# Substitutions in a nanobody designed against an Actinomycetes STAS domain-containing protein

Target sequence: MPGRAGIPPQPCARLRESAVMTAPHSARLPALPSPDPAGMLRLRVRHPAPGTAVVEVSGEVDLATAPRLAEVVEARLRSTVSLVIVDLRRTTFLGVAGLRVLIRLKLLAAGADTDFYVDPGAAPAIRRLFSLFPLDCVRSGAAEGLTEIPLPRPAEQA

Starting nanobody, numbered sequentially along the chain: QVQLVESGGGLVQAGDSLRVSCAGSGFIFEDYWMGWFRQAPGKEREFVASIYFSDWINYADSVRGRFTISRDNAESMMYLQMNSLKPEDTAVYYCAAGEWYSPNARSVDDVDYWGQGTQVTVSS

Backbone model:
Amino acid sequence: MPGRAGIPPQPCARLRESAVMTAPHSARLPALPSPDPAGMLRLRVRHPAPGTAVVEVSGEVDLATAPRLAEVVEARLRSTVSLVIVDLRRTTFLGVAGLRVLIRLKLLAAGADTDFYVDPGAAPAIRRLFSLFPLDCVRSGAAEGLTEIPLPRPAEQA
Amino acid sequence: QVQLVESGGGLVQAGDSLRVSCAGSGFIFEDYWMGWFRQAPGKEREFVASIYFSDWINYADSVRGRFTISRDNAESMMYLQMNSLKPEDTAVYYCAAGEWYSPNARSVDDVDYWGQGTQVTVSS
């Protein structure tokens, strides 16, 4: 009975209203059709400590881009790491598709006996999203508390 | 330390095929987007192809349909199969890697690491 479960076991039922969480100033790159997927998502995978993978996310996680985030994180959940962090500190938009991916990744992590956290960062729209739809894997500062060594550089240094 | 080493370049005739390879070391290979750039004499280095994961692939229009990029993460290898080669494909081919995936990684400014290059010469 996929997707038909009642509201209590069906997480994110109210997330179908994701349009209310859209950031109006999200920068858009494509001036004309590109052979690439949309250029609004950037990803970097870091290993700041043994057994730890951090997936740094920049830009927008929406219906078009969320599957790419899912693929990258799932690959780390199938590896030998014991901790995976999704770092949203440079994320400018997180829609319903993104929330559903995070929920699914949390379930996959539990099945893999892998600790899983999401650092929501400081962006007001993203923090408001998680205040409206709390997830127990969301931990402010999760990406910051992993090493005695500062992150090598800001995630936006392109 | 990150290292990228190309191999497989050479002299071929127009219409021939050639496969160039890039071996990566000093990093977790599957975490990086990878790509090929090329530089003809007197020209700027230009984008040829890129790959992230197994199927997030892009090609320059001039090579689409003739060239195929692939990667083997277990062996830390990336490949460029070049079919139907033309004299204008003559260039030094460079392996490239970037820590950040970006759909706009078509500029030399998007590359964090370069190989030494391998010469491909296509005679008519």

All structures and binding effects described here were computed, not measured.

## Across the CDR loops

The first variant placed isoleucine at Glu30 (CDR1), leucine at Asp55 (CDR2) and proline at Asp112 (CDR3). It ranked far lower than the starting nanobody, which remained the template, the best design so far. Glu30 had only grazed target Arg76, Asp55 had lain near the like-charged target Glu71, and Asp112 had made no lasting contact. The variant could not be placed reliably on the target. Any benefit of removing the repulsion at position 55 may have been masked, and no single substitution could be blamed.

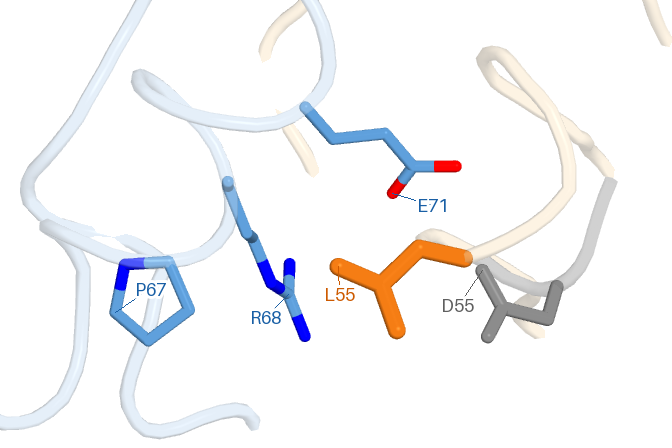
Leucine in place of Asp55 near target Pro67, Arg68 and Glu71, with the old side chain gray, the new one orange and target residues blue. Each close-up shows one of several predicted models, with close polar atoms joined by dashes; the text counts only contacts that most of the models share.

Methionine in place of Trp100, in CDR3, greatly reduced predicted binding. The tryptophan had rested against Arg42, Leu43, Arg44, Glu56 and Ser58 on the target's strands, whereas the variant had no dependable binding position. A broad, flat indole can cover neighboring strands and lie along arginine side chains, which a narrow, flexible methionine probably could not match. Trp100 was kept.

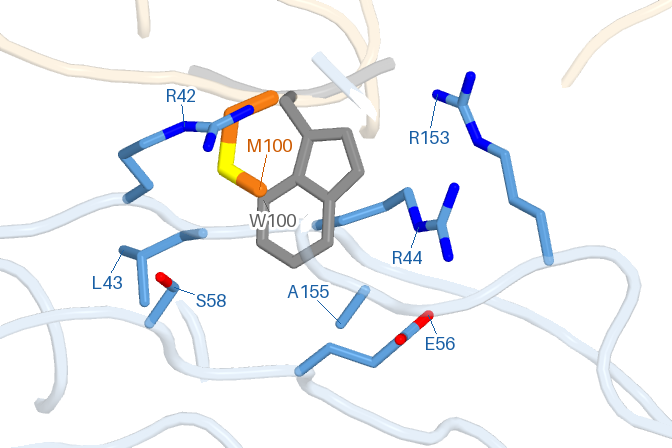
Methionine in place of Trp100, laid onto the earlier pose, with target Arg42, Leu43, Arg44, Glu56 and Ser58.

With threonine in place of Ile57, in CDR2, the nanobody ranked higher and became the new template. Neither residue touched the target consistently, so contacts did not explain the gain. The binder's position shifted, and the smaller, more polar side chain may have acted indirectly through the loop.

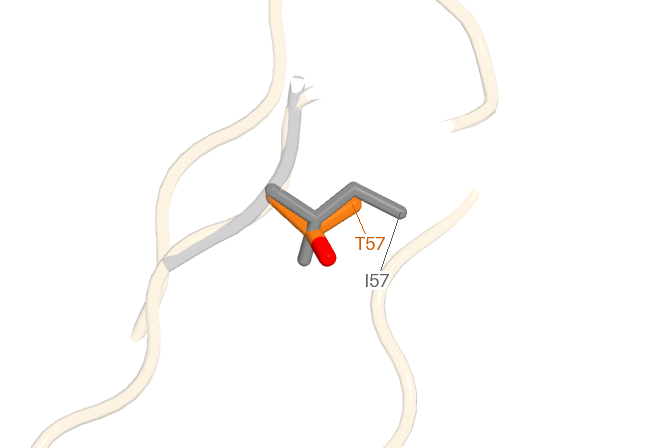
Threonine in place of Ile57, with the old binder laid onto the new pose and no target residue close enough to draw.

The next variant combined glutamine in place of Trp33 (CDR1), lysine in place of Asn58 (CDR2) and asparagine in place of Gly98 (CDR3). Predicted binding was improved, and all three were carried forward. None of these positions held a stable target contact before or after, although the binder moved again. The gain could be assigned only to the group.

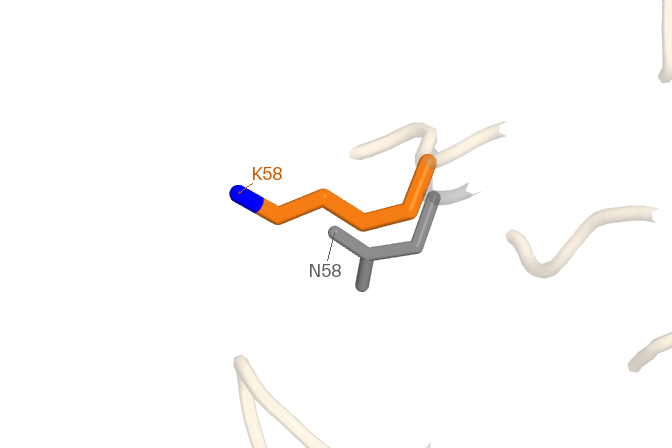
Lysine in place of Asn58, with no target residue near enough to be shown.

## CDR3 and the target's strands

Aspartate in place of Ser102 was predicted to strengthen binding. The serine had lain against target Arg42; the aspartate kept that contact and added a salt bridge as the pose adjusted. Pairing a carboxylate with an arginine already within reach was the likely source of the gain. Asp102 joined the template.

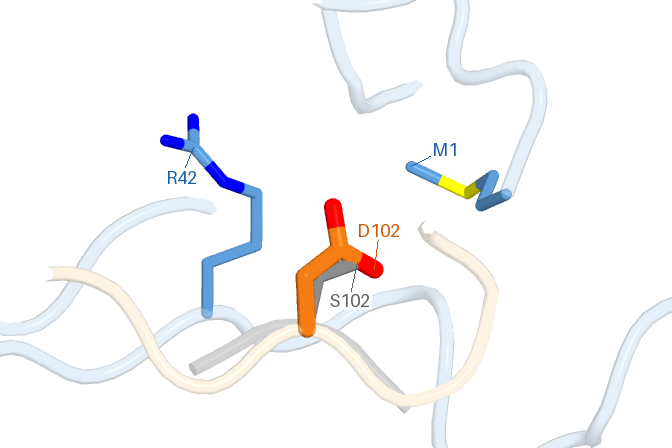
Aspartate in place of Ser102 beside target Arg42 and Met1, with the old binder laid onto the new pose.

Further along CDR3, glutamate in place of Ser107 left predicted binding essentially unchanged. Neither side chain engaged the target steadily. In the shifted pose, binder Glu99 gained a salt bridge to target Arg46, but this brought no clear advantage, and Ser107 was retained.

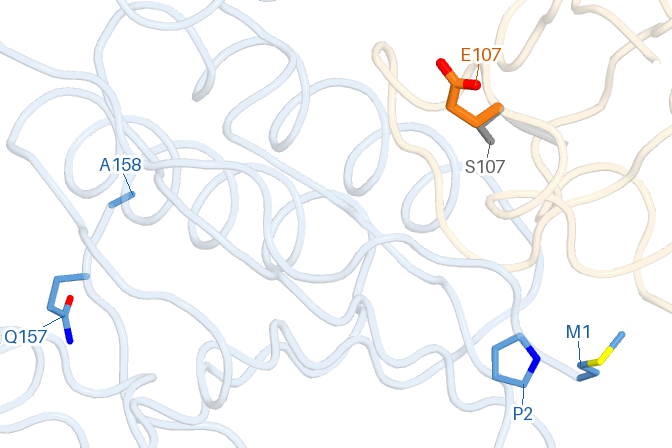
Glutamate in place of Ser107, with target Met1, Pro2, Gln157 and Ala158.

## CDR2 and CDR1 around the target helix

The variant with proline in place of Phe53, in CDR2, ranked far lower than the template. The phenyl ring had covered Glu71, Val72 and Ala75 on a target helix, and without it no convincing complex was modelled. Proline both removes that broad nonpolar surface and constrains the backbone, and either could have been responsible. Phe53 stayed.

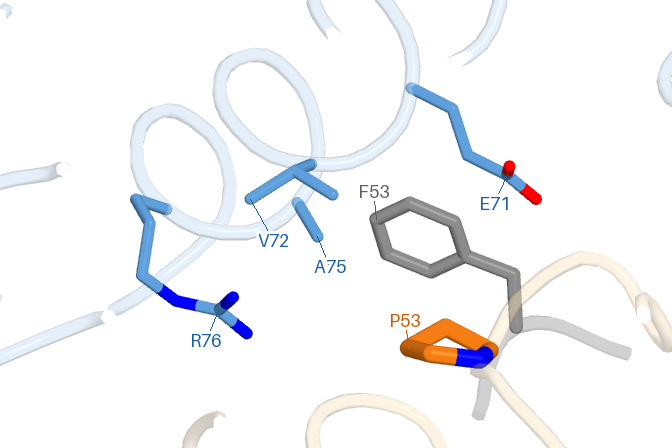
Proline in place of Phe53, with target Glu71, Val72, Ala75 and Arg76.

Restoring asparagine in place of Lys58 made little difference to predicted binding. By this stage the lysine had come to lie against Asp36, in a target loop, and formed a salt bridge with it; asparagine made no persistent contact. The binder also shifted, losing the hydrogen bond from its Tyr52 to target Arg76 and the contact of its Phe53 with target Val72. These interactions appeared dispensable here, suggesting that lysine was not essential to the earlier three-substitution gain. The template kept Lys58.

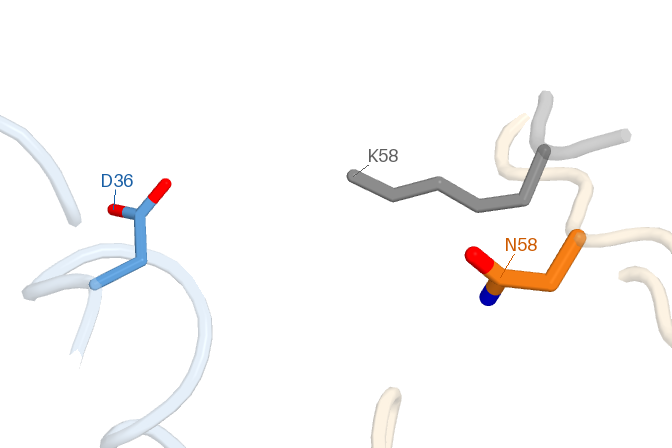
Asparagine in place of Lys58, with target Asp36.

In CDR1, proline in place of Asp31 was predicted to weaken binding severely. The aspartate had touched target Val45, hydrogen-bonded to His47 and formed a salt bridge with Arg76, linking a strand, a loop and a helix. The variant found no reliable pose and was dropped. Proline cannot supply those polar interactions and may also have distorted CDR1.

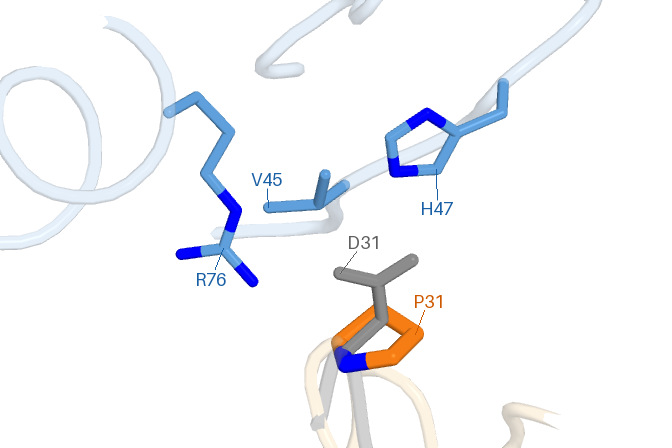
Proline in place of Asp31, laid onto the earlier pose, with target Val45, His47 and Arg76.

With tyrosine in place of Trp56, in CDR2, the nanobody was predicted to bind more weakly, so the tryptophan was retained. It had lain across target Arg68, Glu71 and Val72 and hydrogen-bonded to Glu71. Tyrosine preserved the hydrogen bond and the Arg68 contact but no longer packed against the other two residues, suggesting that the larger ring system covered the helix better. Binder Tyr52 and Phe53 again lost their respective contacts with target Arg76 and Val72, though that had been tolerated in the Asn58 variant.

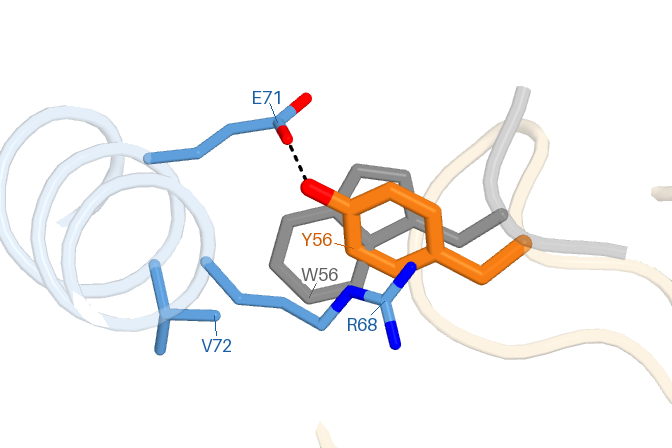
Tyrosine in place of Trp56, with target Arg68, Glu71 and Val72.

## CDR3 and its surroundings

Lysine in place of Glu99 reduced predicted binding and was not adopted. The glutamate had formed a salt bridge with target Arg44; lysine still touched that arginine but set one positive charge beside another, the probable cause of the decline. As the binder moved, its Trp56 reached target Leu43 and its Asn104 hydrogen-bonded to the backbone of target Gly39, while the same Tyr52 and Phe53 contacts were lost. The new interactions evidently did not compensate.

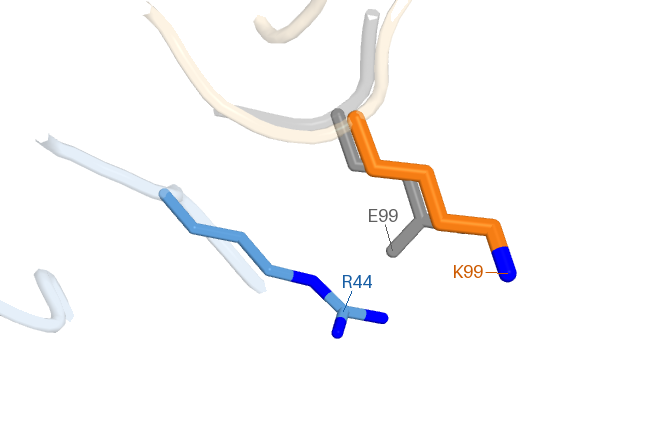
Lysine in place of Glu99, with target Arg44.

Isoleucine in place of Val111 ranked about level with the template, which was kept. Neither residue made regular contact with the target, and despite a shift in pose, the extra methylene group appeared to matter little.

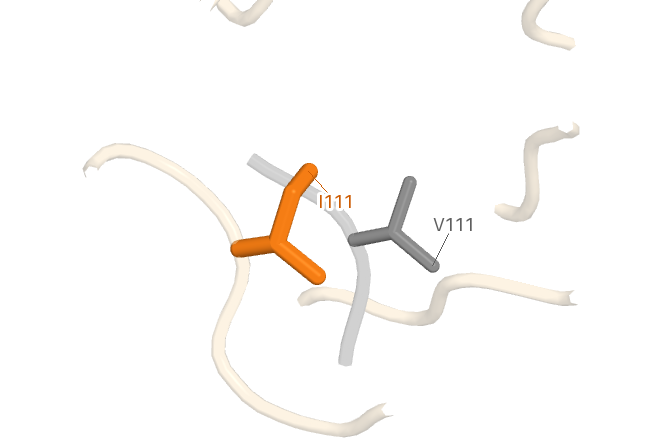
Isoleucine in place of Val111, with no target residue close enough to draw.

Predicted binding was also about the same with isoleucine in place of Tyr101. Both residues packed against target Leu43 and formed a backbone-to-backbone hydrogen bond with it. Because that bond does not use the side chain, a branched hydrophobic residue could plausibly stand in for the aromatic one. The pose changed, bringing binder Pro103 against target Arg68 and binder Asn104 against target Gly39, without net benefit. Tyr101 remained.

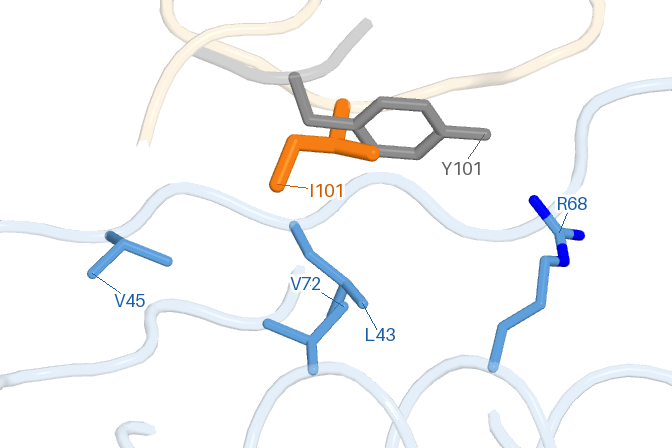
Isoleucine in place of Tyr101, with target Leu43, Val45, Arg68 and Val72.

Another variant carried lysine in place of Tyr52 (CDR2), with leucine in place of Asp109 and lysine in place of Asp110 (CDR3). It ranked far lower and was discarded. Tyr52 had hydrogen-bonded to target Arg76, neither aspartate had been in steady contact, and the variant had no credible placement. Together the substitutions made the binder markedly more positive, which may have suited this arginine-rich surface poorly, but their effects could not be separated.

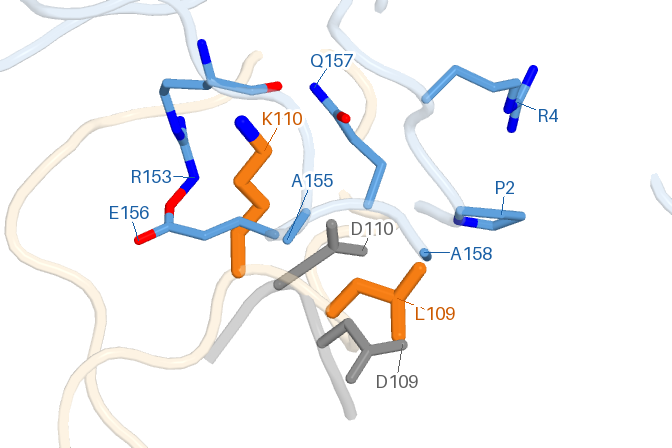
Leucine in place of Asp109 and lysine in place of Asp110, laid onto the earlier pose, with target residues including Arg4, Arg153 and Glu156.

Glutamate in place of Asp109 had no appreciable effect on predicted binding, and the template stood. The pose shifted, but neither residue held a target contact. Because the charge was preserved, this variant did not show whether an acid was needed there.

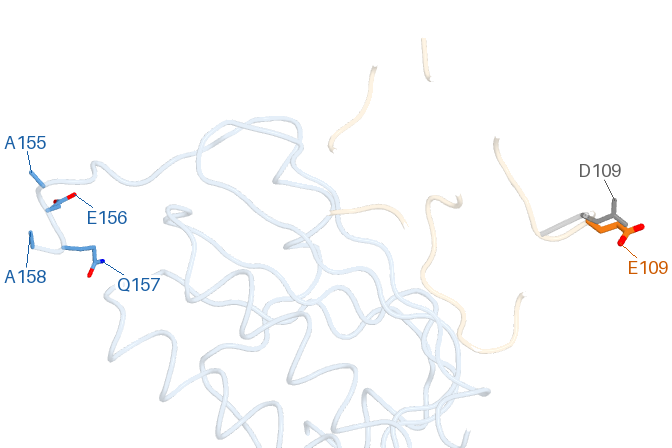
Glutamate in place of Asp109, with target Ala155, Glu156, Gln157 and Ala158.

## The resulting interface

The best design carried Gln33, Thr57, Lys58, Asn98 and Asp102. It ranked far higher than the starting nanobody, and its interface was modelled with confidence.

Its sequence: QVQLVESGGGLVQAGDSLRVSCAGSGFIFEDYQMGWFRQAPGKEREFVASIYFSDWTKYADSVRGRFTISRDNAESMMYLQMNSLKPEDTAVYYCAANEWYDPNARSVDDVDYWGQGTQVTVSS

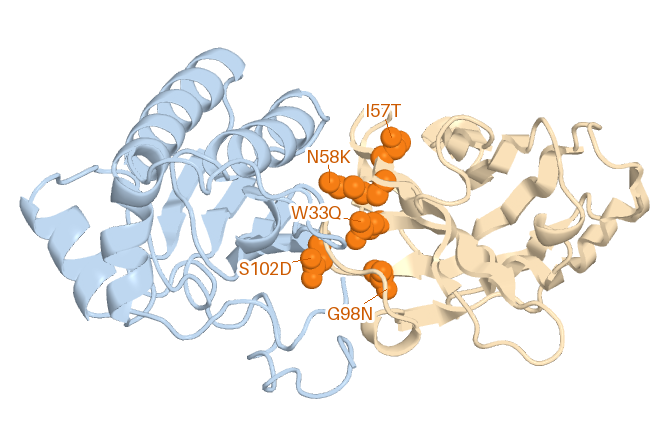
The final complex, with the target pale blue, the binder pale orange and side chains that differ from the start as orange spheres.

The predictions favored large aromatic side chains at three binder positions: Trp100 on the target's strands, and Phe53 and Trp56 on the helix around target Glu71 and Val72. They also favored acids facing the target's arginines, with Asp31 at Arg76, Glu99 at Arg44 and Asp102 at Arg42. Position 101 paired through its backbone with target Leu43 and accepted tyrosine or isoleucine. Binder Ile28 against target His47, and Pro103 and Asn104 around target Asp36, extended the interface but were not varied.

The models disfavored smaller side chains at binder positions 56 and 100, proline at 31 or 53, and a positive charge facing target Arg44. Outside the direct contacts, Thr57 and the group containing Gln33 and Asn98 improved predicted binding for reasons the contacts did not reveal, whereas the substitutions tried singly at 107, 109 and 111 offered no clear gain.